# Side-chain swaps in a minibinder against a DsbA family protein

The target was a DsbA family protein from Alphaproteobacteria.

Target sequence: MTIVEFFDPSCEACRAFYPLVKQMMTQTGNDVRLVLRYTVFHEGSDDAVRILEAARKQNLFEPVLEAILEQQPVWADHGRPDLEKAWQIAAMAGLDVEQGKKDAASPAIDNILAQDMADVQANNVKQTPTFFVNEKPLTEFSPQGLFTLVKAEIDASKAGS

Starting binder sequence: NEDELVDGIPKKKLRKILEEIIEFMISEETLRKFGLIRKGETIDETKERLRKEYKEFYKDLKF

In silico complex, binder last:
Amino acid sequence: MTIVEFFDPSCEACRAFYPLVKQMMTQTGNDVRLVLRYTVFHEGSDDAVRILEAARKQNLFEPVLEAILEQQPVWADHGRPDLEKAWQIAAMAGLDVEQGKKDAASPAIDNILAQDMADVQANNVKQTPTFFVNEKPLTEFSPQGLFTLVKAEIDASKAGS
Amino acid sequence: NEDELVDGIPKKKLRKILEEIIEFMISEETLRKFGLIRKGETIDETKERLRKEYKEFYKDLKF
């Protein structure tokens, strides 16, 4: 089963939810996958996405994402992001920054951002984070609401196949 | 302004959600499922230690 999270790397609520989402995935023994959809609501978030996509190419997406969110207060000053610090945070998580900056310039990332923002509009996403679990929108926006929906979808998948 | 939206969510609601996140993460059920109860601590001692750690982790949130 799949959790889809529309998130913005600069979003403080996204940072707040990340440890919870990670624990839920661990509790379910890898039967749950997380699909992240970029939702660029803040200046500099598109550049942070480029760091994350560079990290994906180096097989470091998760450790760089965790570091970027954990150290969000250091780089994500609302209105004046410090992207050189974001790169340094990624480097501390293991990213080759020289290669990463070259990869971050890729036009392929423009297509990813455009597609994800089209999905934001198609799903009427008005806030970050926004969660869907097996295409069902989370309506009770709380830790318990997310857990209940995830558990229900796991139970349904076991009953149906 | 408590009605101010942060990424589409009212500030007051985000503060409540943050408290709920921390209490969910340190609940006895969660601590047992993840094996987070430190050897030599009671559940209450583990909860208090982790609550302090999460509050430090979240201290710079602006809501």
């Amino acid at each position: 089963m799949t959790i889809v999270e529309f998130f913005d790397p600069s979003c403080e609520a996204c940072r707040a939810f990340y440890p919870l989402v990670k624990q839920m995935m661990t509790q379910t023994g890898n039967d749950v996958r997380l699909v992240l959809r970029y939702t660029v609501f803040h200046e500099g978030s598109d550049d942070a996405v480029r760091i994350l996509e560079a990290a994906r190419k180096q097989n470091l997406f998760e450790p760089v994402l965790e570091a970027i969110l954990e150290q969000q207060p250091v780089w994500a000053d609302h209105g004046r992001p410090d992207l050189e610090k974001a790169w340094q945070i990624a480097a501390m998580a293991g990213l080759d920054v020289e290669q990463g900056k070259k990869d971050a310039a890729s036009p392929a990332i423009d297509n990813i951002l455009a597609q994800d923002m089209a999905d934001v509009q198609a799903n009427n996403v008005k806030q970050t984070p926004t969660f869907f679990v097996n295409e069902k929108p989370l309506t009770e926006f709380s830790p318990q609401g997310l857990f209940t929906l995830v558990k229900a979808e796991i139970d349904a998948s076991k009953a149906g196949s | 302004n408590e009605d101010e939206l942060v990424d589409g969510i009212p500030k007051k609601k985000l503060r409540k959600i943050l408290e709920e996140i921390i209490e969910f993460m340190i609940s006895e059920e969660t601590l047992r499922k993840f094996g987070l109860i430190r050897k030599g601590e009671t559940i209450d001692e583990t909860k208090e230690r982790l609550r302090k750690e999460y509050k430090e982790f979240y201290k710079d949130l602006k809501f």

Nothing here was measured at the bench: the structures and the binding outcomes are all predictions.

## 1. Mutant E20M/F24A/D60Y

The triple swap E20M/F24A/D60Y was predicted to be strongly deleterious, and the starting design remained the incumbent. In the binder's first helix, E20 had rested against target P143, while F24 had lain among target L20, M24, P143, Q144 and F147. Binder D60, in the tail, had met target P73. The mutant could not be placed reliably on the target. Removing a phenyl ring from so hydrophobic a patch was an obvious suspect, but the three swaps could not be judged separately.

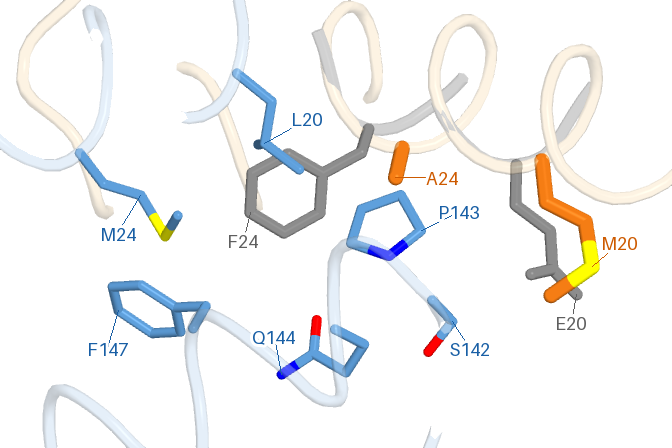
Binder swaps F24A and E20M near target L20, M24, P143 and F147, with old side chains gray, new ones orange and target residues blue. These views use one predicted model apiece and draw its polar contacts as dashes; the text goes by what most predictions agree on, which may be fewer bonds.

## 2. Mutant F57Y

F57Y, in the binder's third helix, gave a predicted gain and was carried forward. The phenylalanine had leaned on target E70 and hydrogen-bonded through its backbone to target R15. Tyrosine kept both interactions and also settled against target R15 and P19. A ring with a polar tip probably suited this spot, where a proline lay beside charged side chains.

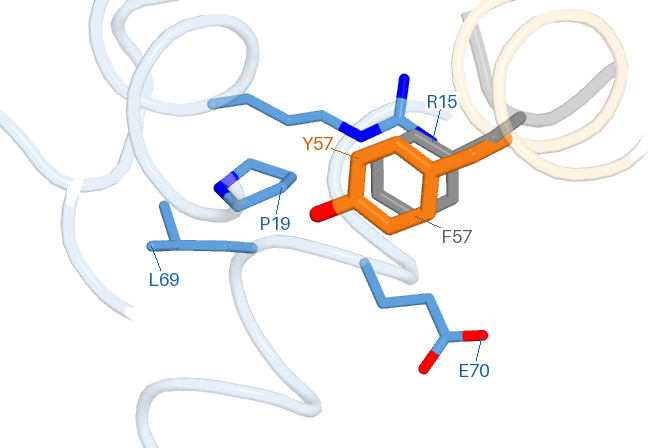
Binder swap F57Y beside target R15, P19, L69 and E70.

## 3. Mutant D7M/I21L/K62Q

D7M/I21L/K62Q was expected to be a much weaker binder than the incumbent and was dropped. Binder D7, in a loop, had contacted target C11, hydrogen-bonded to target H42 and paired backbone to backbone with target T128. Binder I21 had fitted against target A16, F17 and P143, and binder K62 had hydrogen-bonded to target E12 and H78. No dependable model of the new complex emerged. Losing the short polar aspartate or reshaping the side chain at 21 could each have mattered, but no swap was isolated.

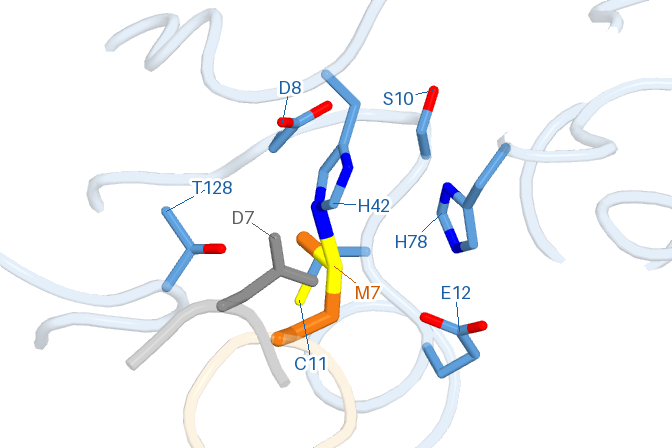
Binder swap D7M among target D8, C11, H42 and T128.

## 4. Mutant F24M/Y57H/D60E

A large predicted loss followed F24M/Y57H/D60E, so the incumbent stood. Binder F24 had covered target L20, P143, Q144 and F147, binder Y57 had spanned target R15, P19 and E70, and binder D60 had adjoined target P73. The mutant's position was too uncertain to read new contacts from. Replacing two large aromatics with a flexible chain and a smaller ring may have loosened both sites, although the longer acid at 60 could also have contributed.

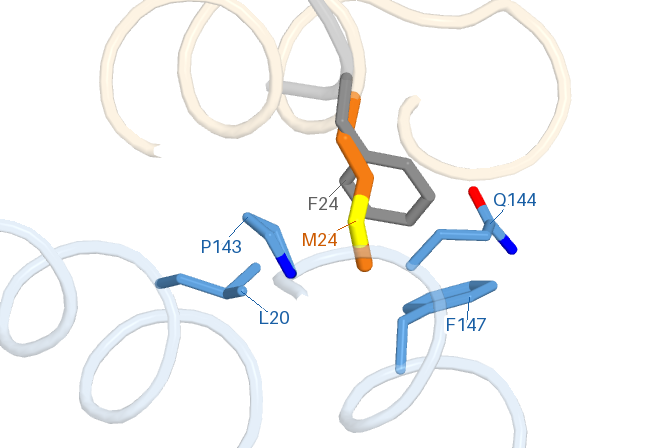
Binder swap F24M with target L20, P143, Q144 and F147.

## 5. Mutant T30S

T30S was predicted to be beneficial, and it joined F57Y in the incumbent. Threonine, in the binder's second helix, had only grazed target Q23, whereas serine hydrogen-bonded to it. Elsewhere, binder F24 regained contact with target M24. Shedding the methyl group plausibly freed the hydroxyl to turn toward the glutamine's amide.

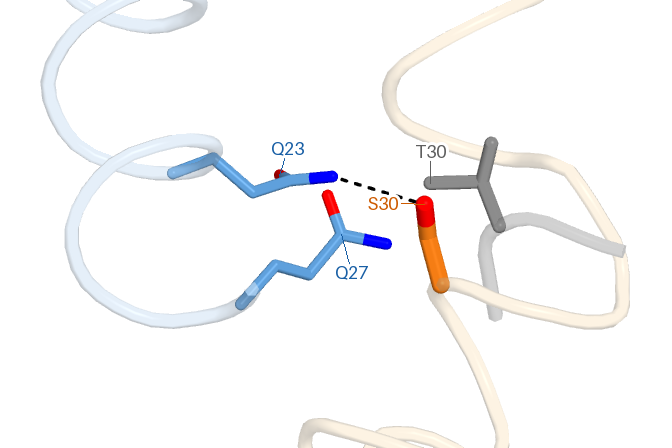
Binder swap T30S next to target Q23 and Q27.

## 6. Mutant Y58A

Y58A was expected to hurt badly and was not kept. From the binder's third helix, the tyrosine had lain against target A16 and hydrogen-bonded to its backbone; alanine merely brushed target R15. Binder Y54 took over a bond to the A16 backbone, and binder Y57 engaged target R15 more closely. However, binder I21 and F24 lost touch with target L20 and M24, respectively, and binder K62 lost its backbone bond to target E12. The tyrosine thus seemed to help seat the binder well beyond its own site.

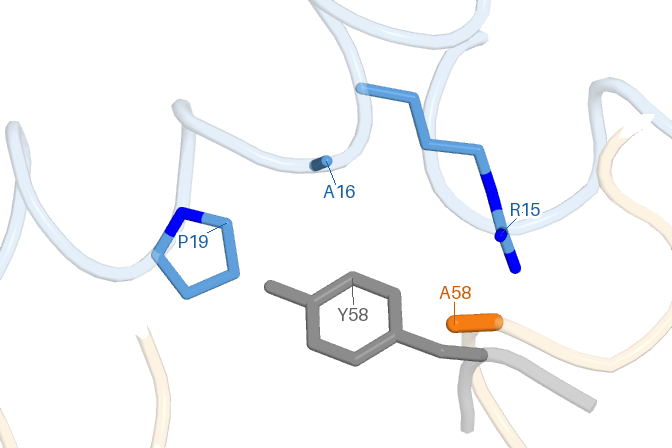
Binder swap Y58A facing target R15, A16 and P19.

## 7. Mutant D7N

The D7N mutant was expected to be a weaker binder, and the aspartate stayed. Asparagine preserved the binder loop's interactions with target C11, H42 and the T128 backbone. It even added hydrogen bonds to target D8 and T128 and a contact with target F41. The contacts therefore did not explain the result; the negative charge may have mattered in a way they did not reveal.

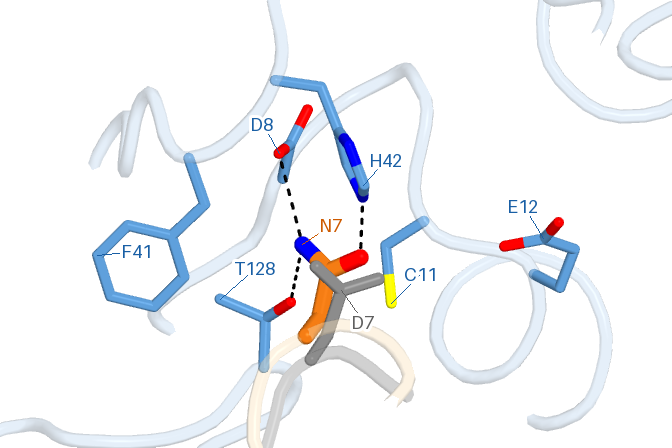
Binder swap D7N surrounded by target D8, C11, F41, H42 and T128.

## 8. Mutant E20F

E20F was predicted to be highly deleterious and was discarded. The binder's glutamate had sat against target P143, and with phenylalanine there the complex could not be modelled with any certainty. Perhaps this position needed a slim side chain that could lie along the proline while keeping a charged end in water. The result also showed that changing position 20 could suffice for a large predicted loss, so the first mutant could not be blamed on F24A alone.

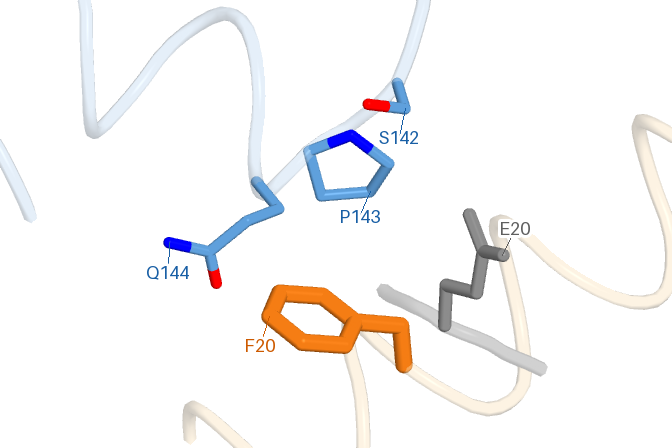
Binder swap E20F alongside target S142, P143 and Q144.

## 9. Mutant K62N

K62N was predicted to be neutral, leaving the incumbent unchanged. In the binder's tail, lysine had touched target E12 and bonded to it through the main chain. Asparagine did the same and added a side-chain hydrogen bond. Such a bond, if exposed, probably did little more than replace one to water.

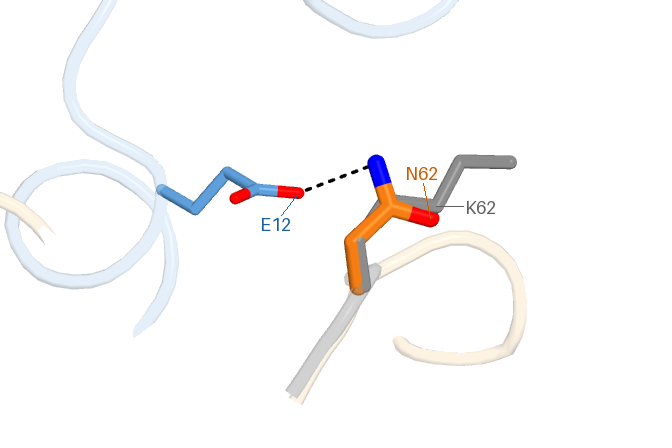
Binder swap K62N beside target E12.

## 10. Mutant I17V

I17V was expected neither to help nor to hurt, and it was not adopted. In the binder's first helix, isoleucine and valine both nestled against target F17 and F141. The smaller branched side chain apparently still offered these rings enough hydrocarbon surface.

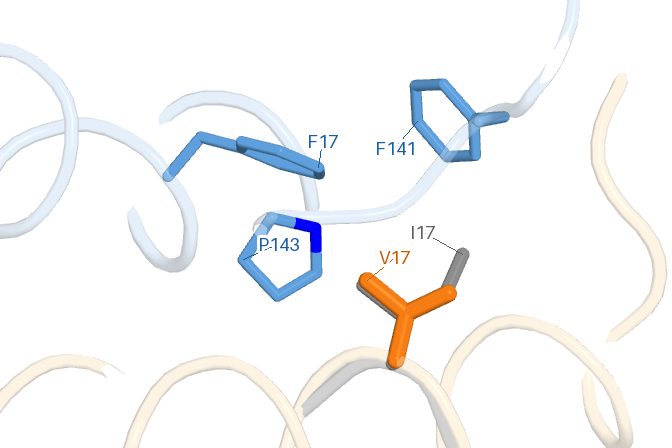
Binder swap I17V with target F17, F141 and P143.

## 11. Mutant Y58Q

Y58Q brought a predicted loss, so the binder kept its tyrosine. Glutamine reproduced neither the contact with target A16 nor the bond to its backbone, and only just reached target R15. Binder Y57 again drew closer to R15, while binder K62 stopped resting against target E12. The penalty was milder than with alanine, but a flexible polar chain seemed a poor substitute for a hydroxyl held out on a rigid ring.

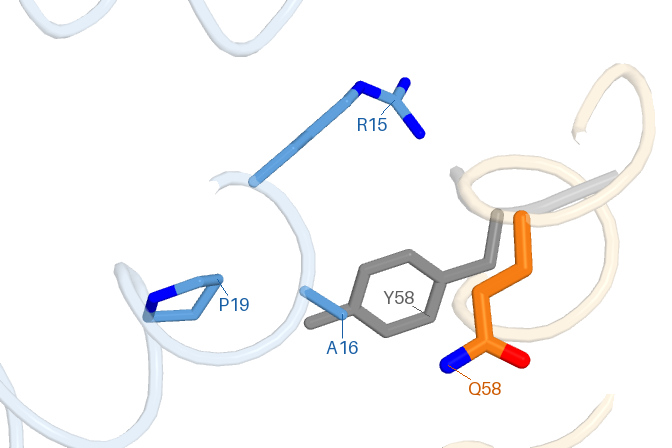
Binder swap Y58Q near target R15, A16 and P19.

## 12. Mutant E29D

Predicted binding was essentially unchanged by E29D, and the incumbent stood. Both acids, on the binder's second helix, made only glancing contact with target Q27. Shortening the side chain presumably mattered little because it had been doing little at the interface.

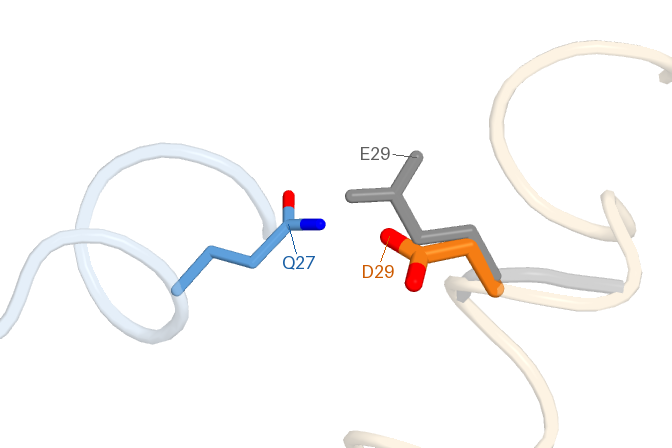
Binder swap E29D next to target Q27.

## 13. Mutant I17D

I17D produced a large predicted loss and was rejected. The binder's isoleucine had lain against target F17 and F141, and the mutant had no trustworthy placement. Since valine had been tolerated, the likely problem was polarity more than size: a carboxylate pressed against two phenyl rings would give up its water with no partner to compensate.

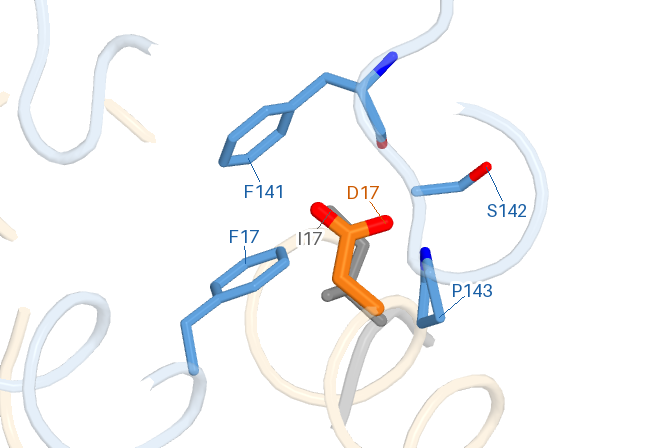
Binder swap I17D, overlaid on the incumbent's pose, with target F17, F141, S142 and P143.

## 14. Mutant K62E

The charge reversal K62E was predicted to be neutral and was not carried forward. Glutamate retained the contact and the backbone hydrogen bond with target E12, despite bringing like charges together. With lysine, asparagine and glutamate faring alike, binder position 62 appeared to contribute mainly through its backbone.

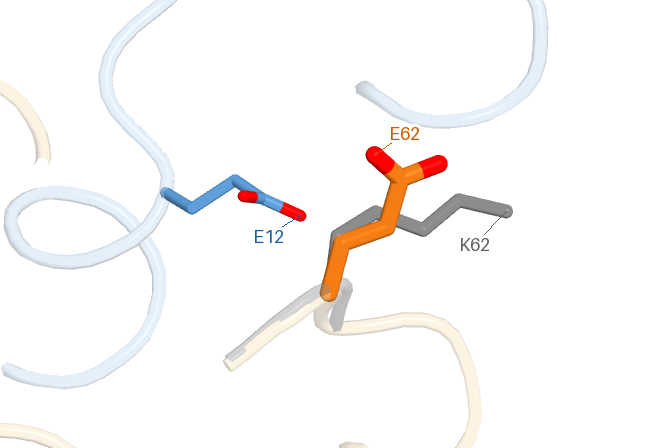
Binder swap K62E facing target E12.

## 15. Mutant K13R/E29I/F34T

K13R/E29I/F34T was expected to be a stronger binder and became the incumbent, with F57Y and T30S retained. In the binder's first helix, K13 had rested on target F141, whereas arginine hydrogen-bonded to that residue's backbone. In the second helix, I29 skimmed target Q27 as glutamate had, and T34 kept the phenylalanine's contacts with target Q23, T26 and Q27.

Elsewhere, binder S30 gained a hydrogen bond to target Q27 and binder Y54 to target Q23, while binder F24 parted from target Q144. Arginine's reach may have helped, or the small threonine may have let neighboring polar groups approach the glutamines. None of the swaps was tested alone, so the credit belonged to the set.

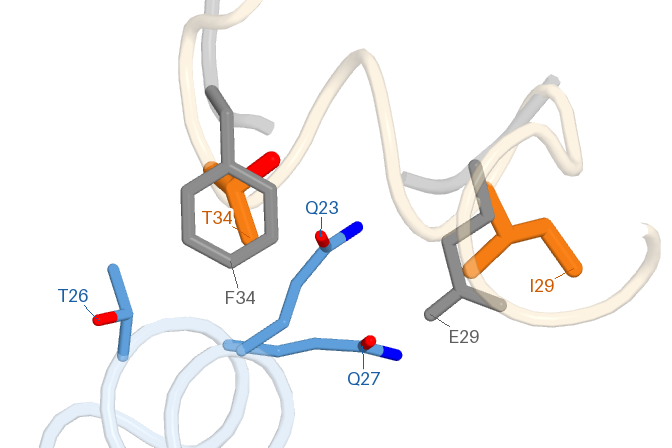
Binder swaps F34T and E29I beside target Q23, T26 and Q27.

## 16. Mutant L14K

L14K was expected to hurt, and leucine was retained. Either residue, in the binder's first helix, scarcely reached target A13, although in the mutant binder K62 no longer lay against target E12. The local contacts offered little explanation. Leucine may have supported the binder's own fold in a way a charged residue could not.

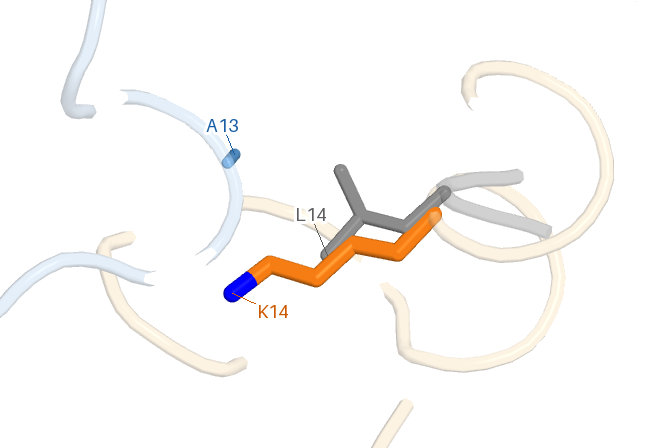
Binder swap L14K near target A13.

## 17. Mutant F63Y

F63Y was predicted to be strongly deleterious, so the incumbent stayed. At the binder's C-terminus, both rings rested against target E12, and the contacts did not account for so large an effect. One possibility was that the added hydroxyl lacked room or a polar partner. The same chemical change had brought a predicted gain at binder position 57, a reminder that a conservative swap depends on its surroundings.

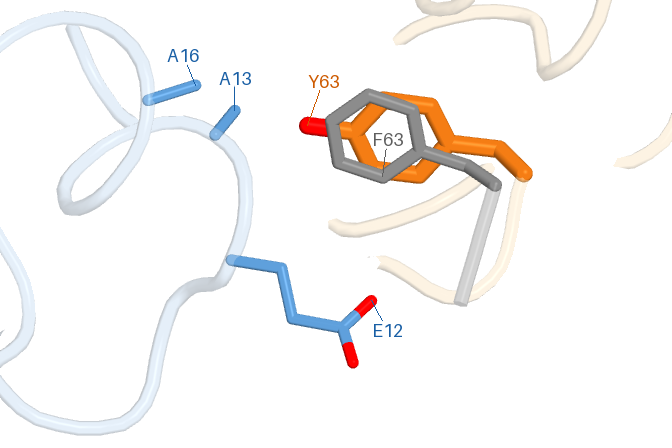
Binder swap F63Y with target E12, A13 and A16.

## 18. Mutant Y57E

Y57E gave a predicted loss and was set aside. Glutamate kept the backbone bond to target R15 but gave up the ring's packing against target R15, P19 and E70, and it placed a negative charge near E70. Binder D60 gained a salt bridge to target R15, while binder T34 lost contact with target Q27 and binder Y54 lost its bond to target Q23. Lost packing and charge repulsion probably outweighed the new ion pair.

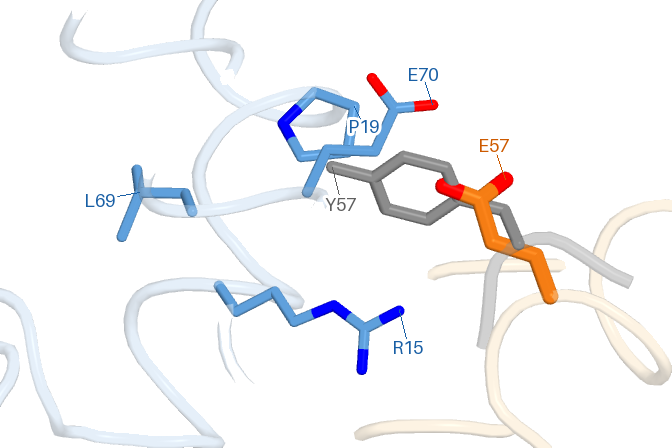
Binder swap Y57E among target R15, P19, L69 and E70.

## The final design

The best design was mutant 15, which carried K13R/E29I/T30S/F34T/F57Y relative to the start. It was expected to be a much stronger binder than the starting design, and its interface was modelled with confidence.

Final binder sequence: NEDELVDGIPKKRLRKILEEIIEFMISEISLRKTGLIRKGETIDETKERLRKEYKEYYKDLKF

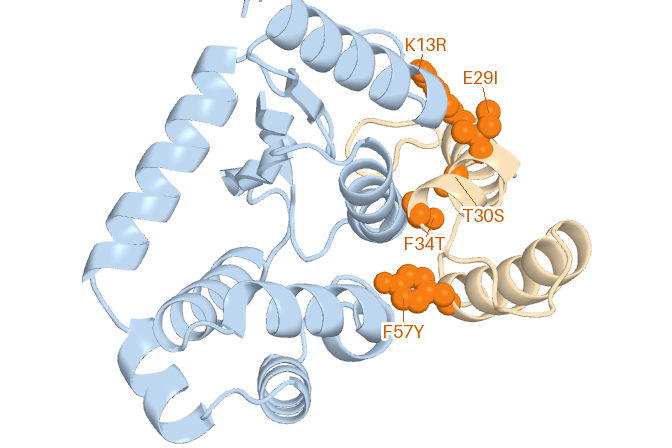
The whole final complex, with the target pale blue, the binder pale orange and side chains that differ from the start as orange spheres.

## What this target wants from a binder

The predictions favored a hydrophobic face on the binder's first helix, with I17, I21, F24 and M25 covering the patch around target F17, L20, F141, P143 and F147. Binder position 17 accepted valine but not aspartate, and position 20 preferred glutamate to phenylalanine. The case for I21 and F24 rested on contacts and combined swaps, and that for M25 on contacts alone.

On the binder's third helix, they favored tyrosine at 57, against target R15, P19 and E70, and at 58, reaching the backbone of target A16. Around these sites they favored well-placed polar groups: binder D7 by target H42 and T128, and binder S30 by target Q23 and Q27. Binder R13, I29 and T34 were supported only as a group, and positions 29 and 62 tolerated the single swaps tried.

The binder changes to avoid, by these predictions, were an acid at 17 or 57, lysine at 14, loss of the tyrosine at 58, a bulky ring at 20, and even the modest-looking D7N and F63Y. An extra modelled hydrogen bond was not in itself a sign of a better design.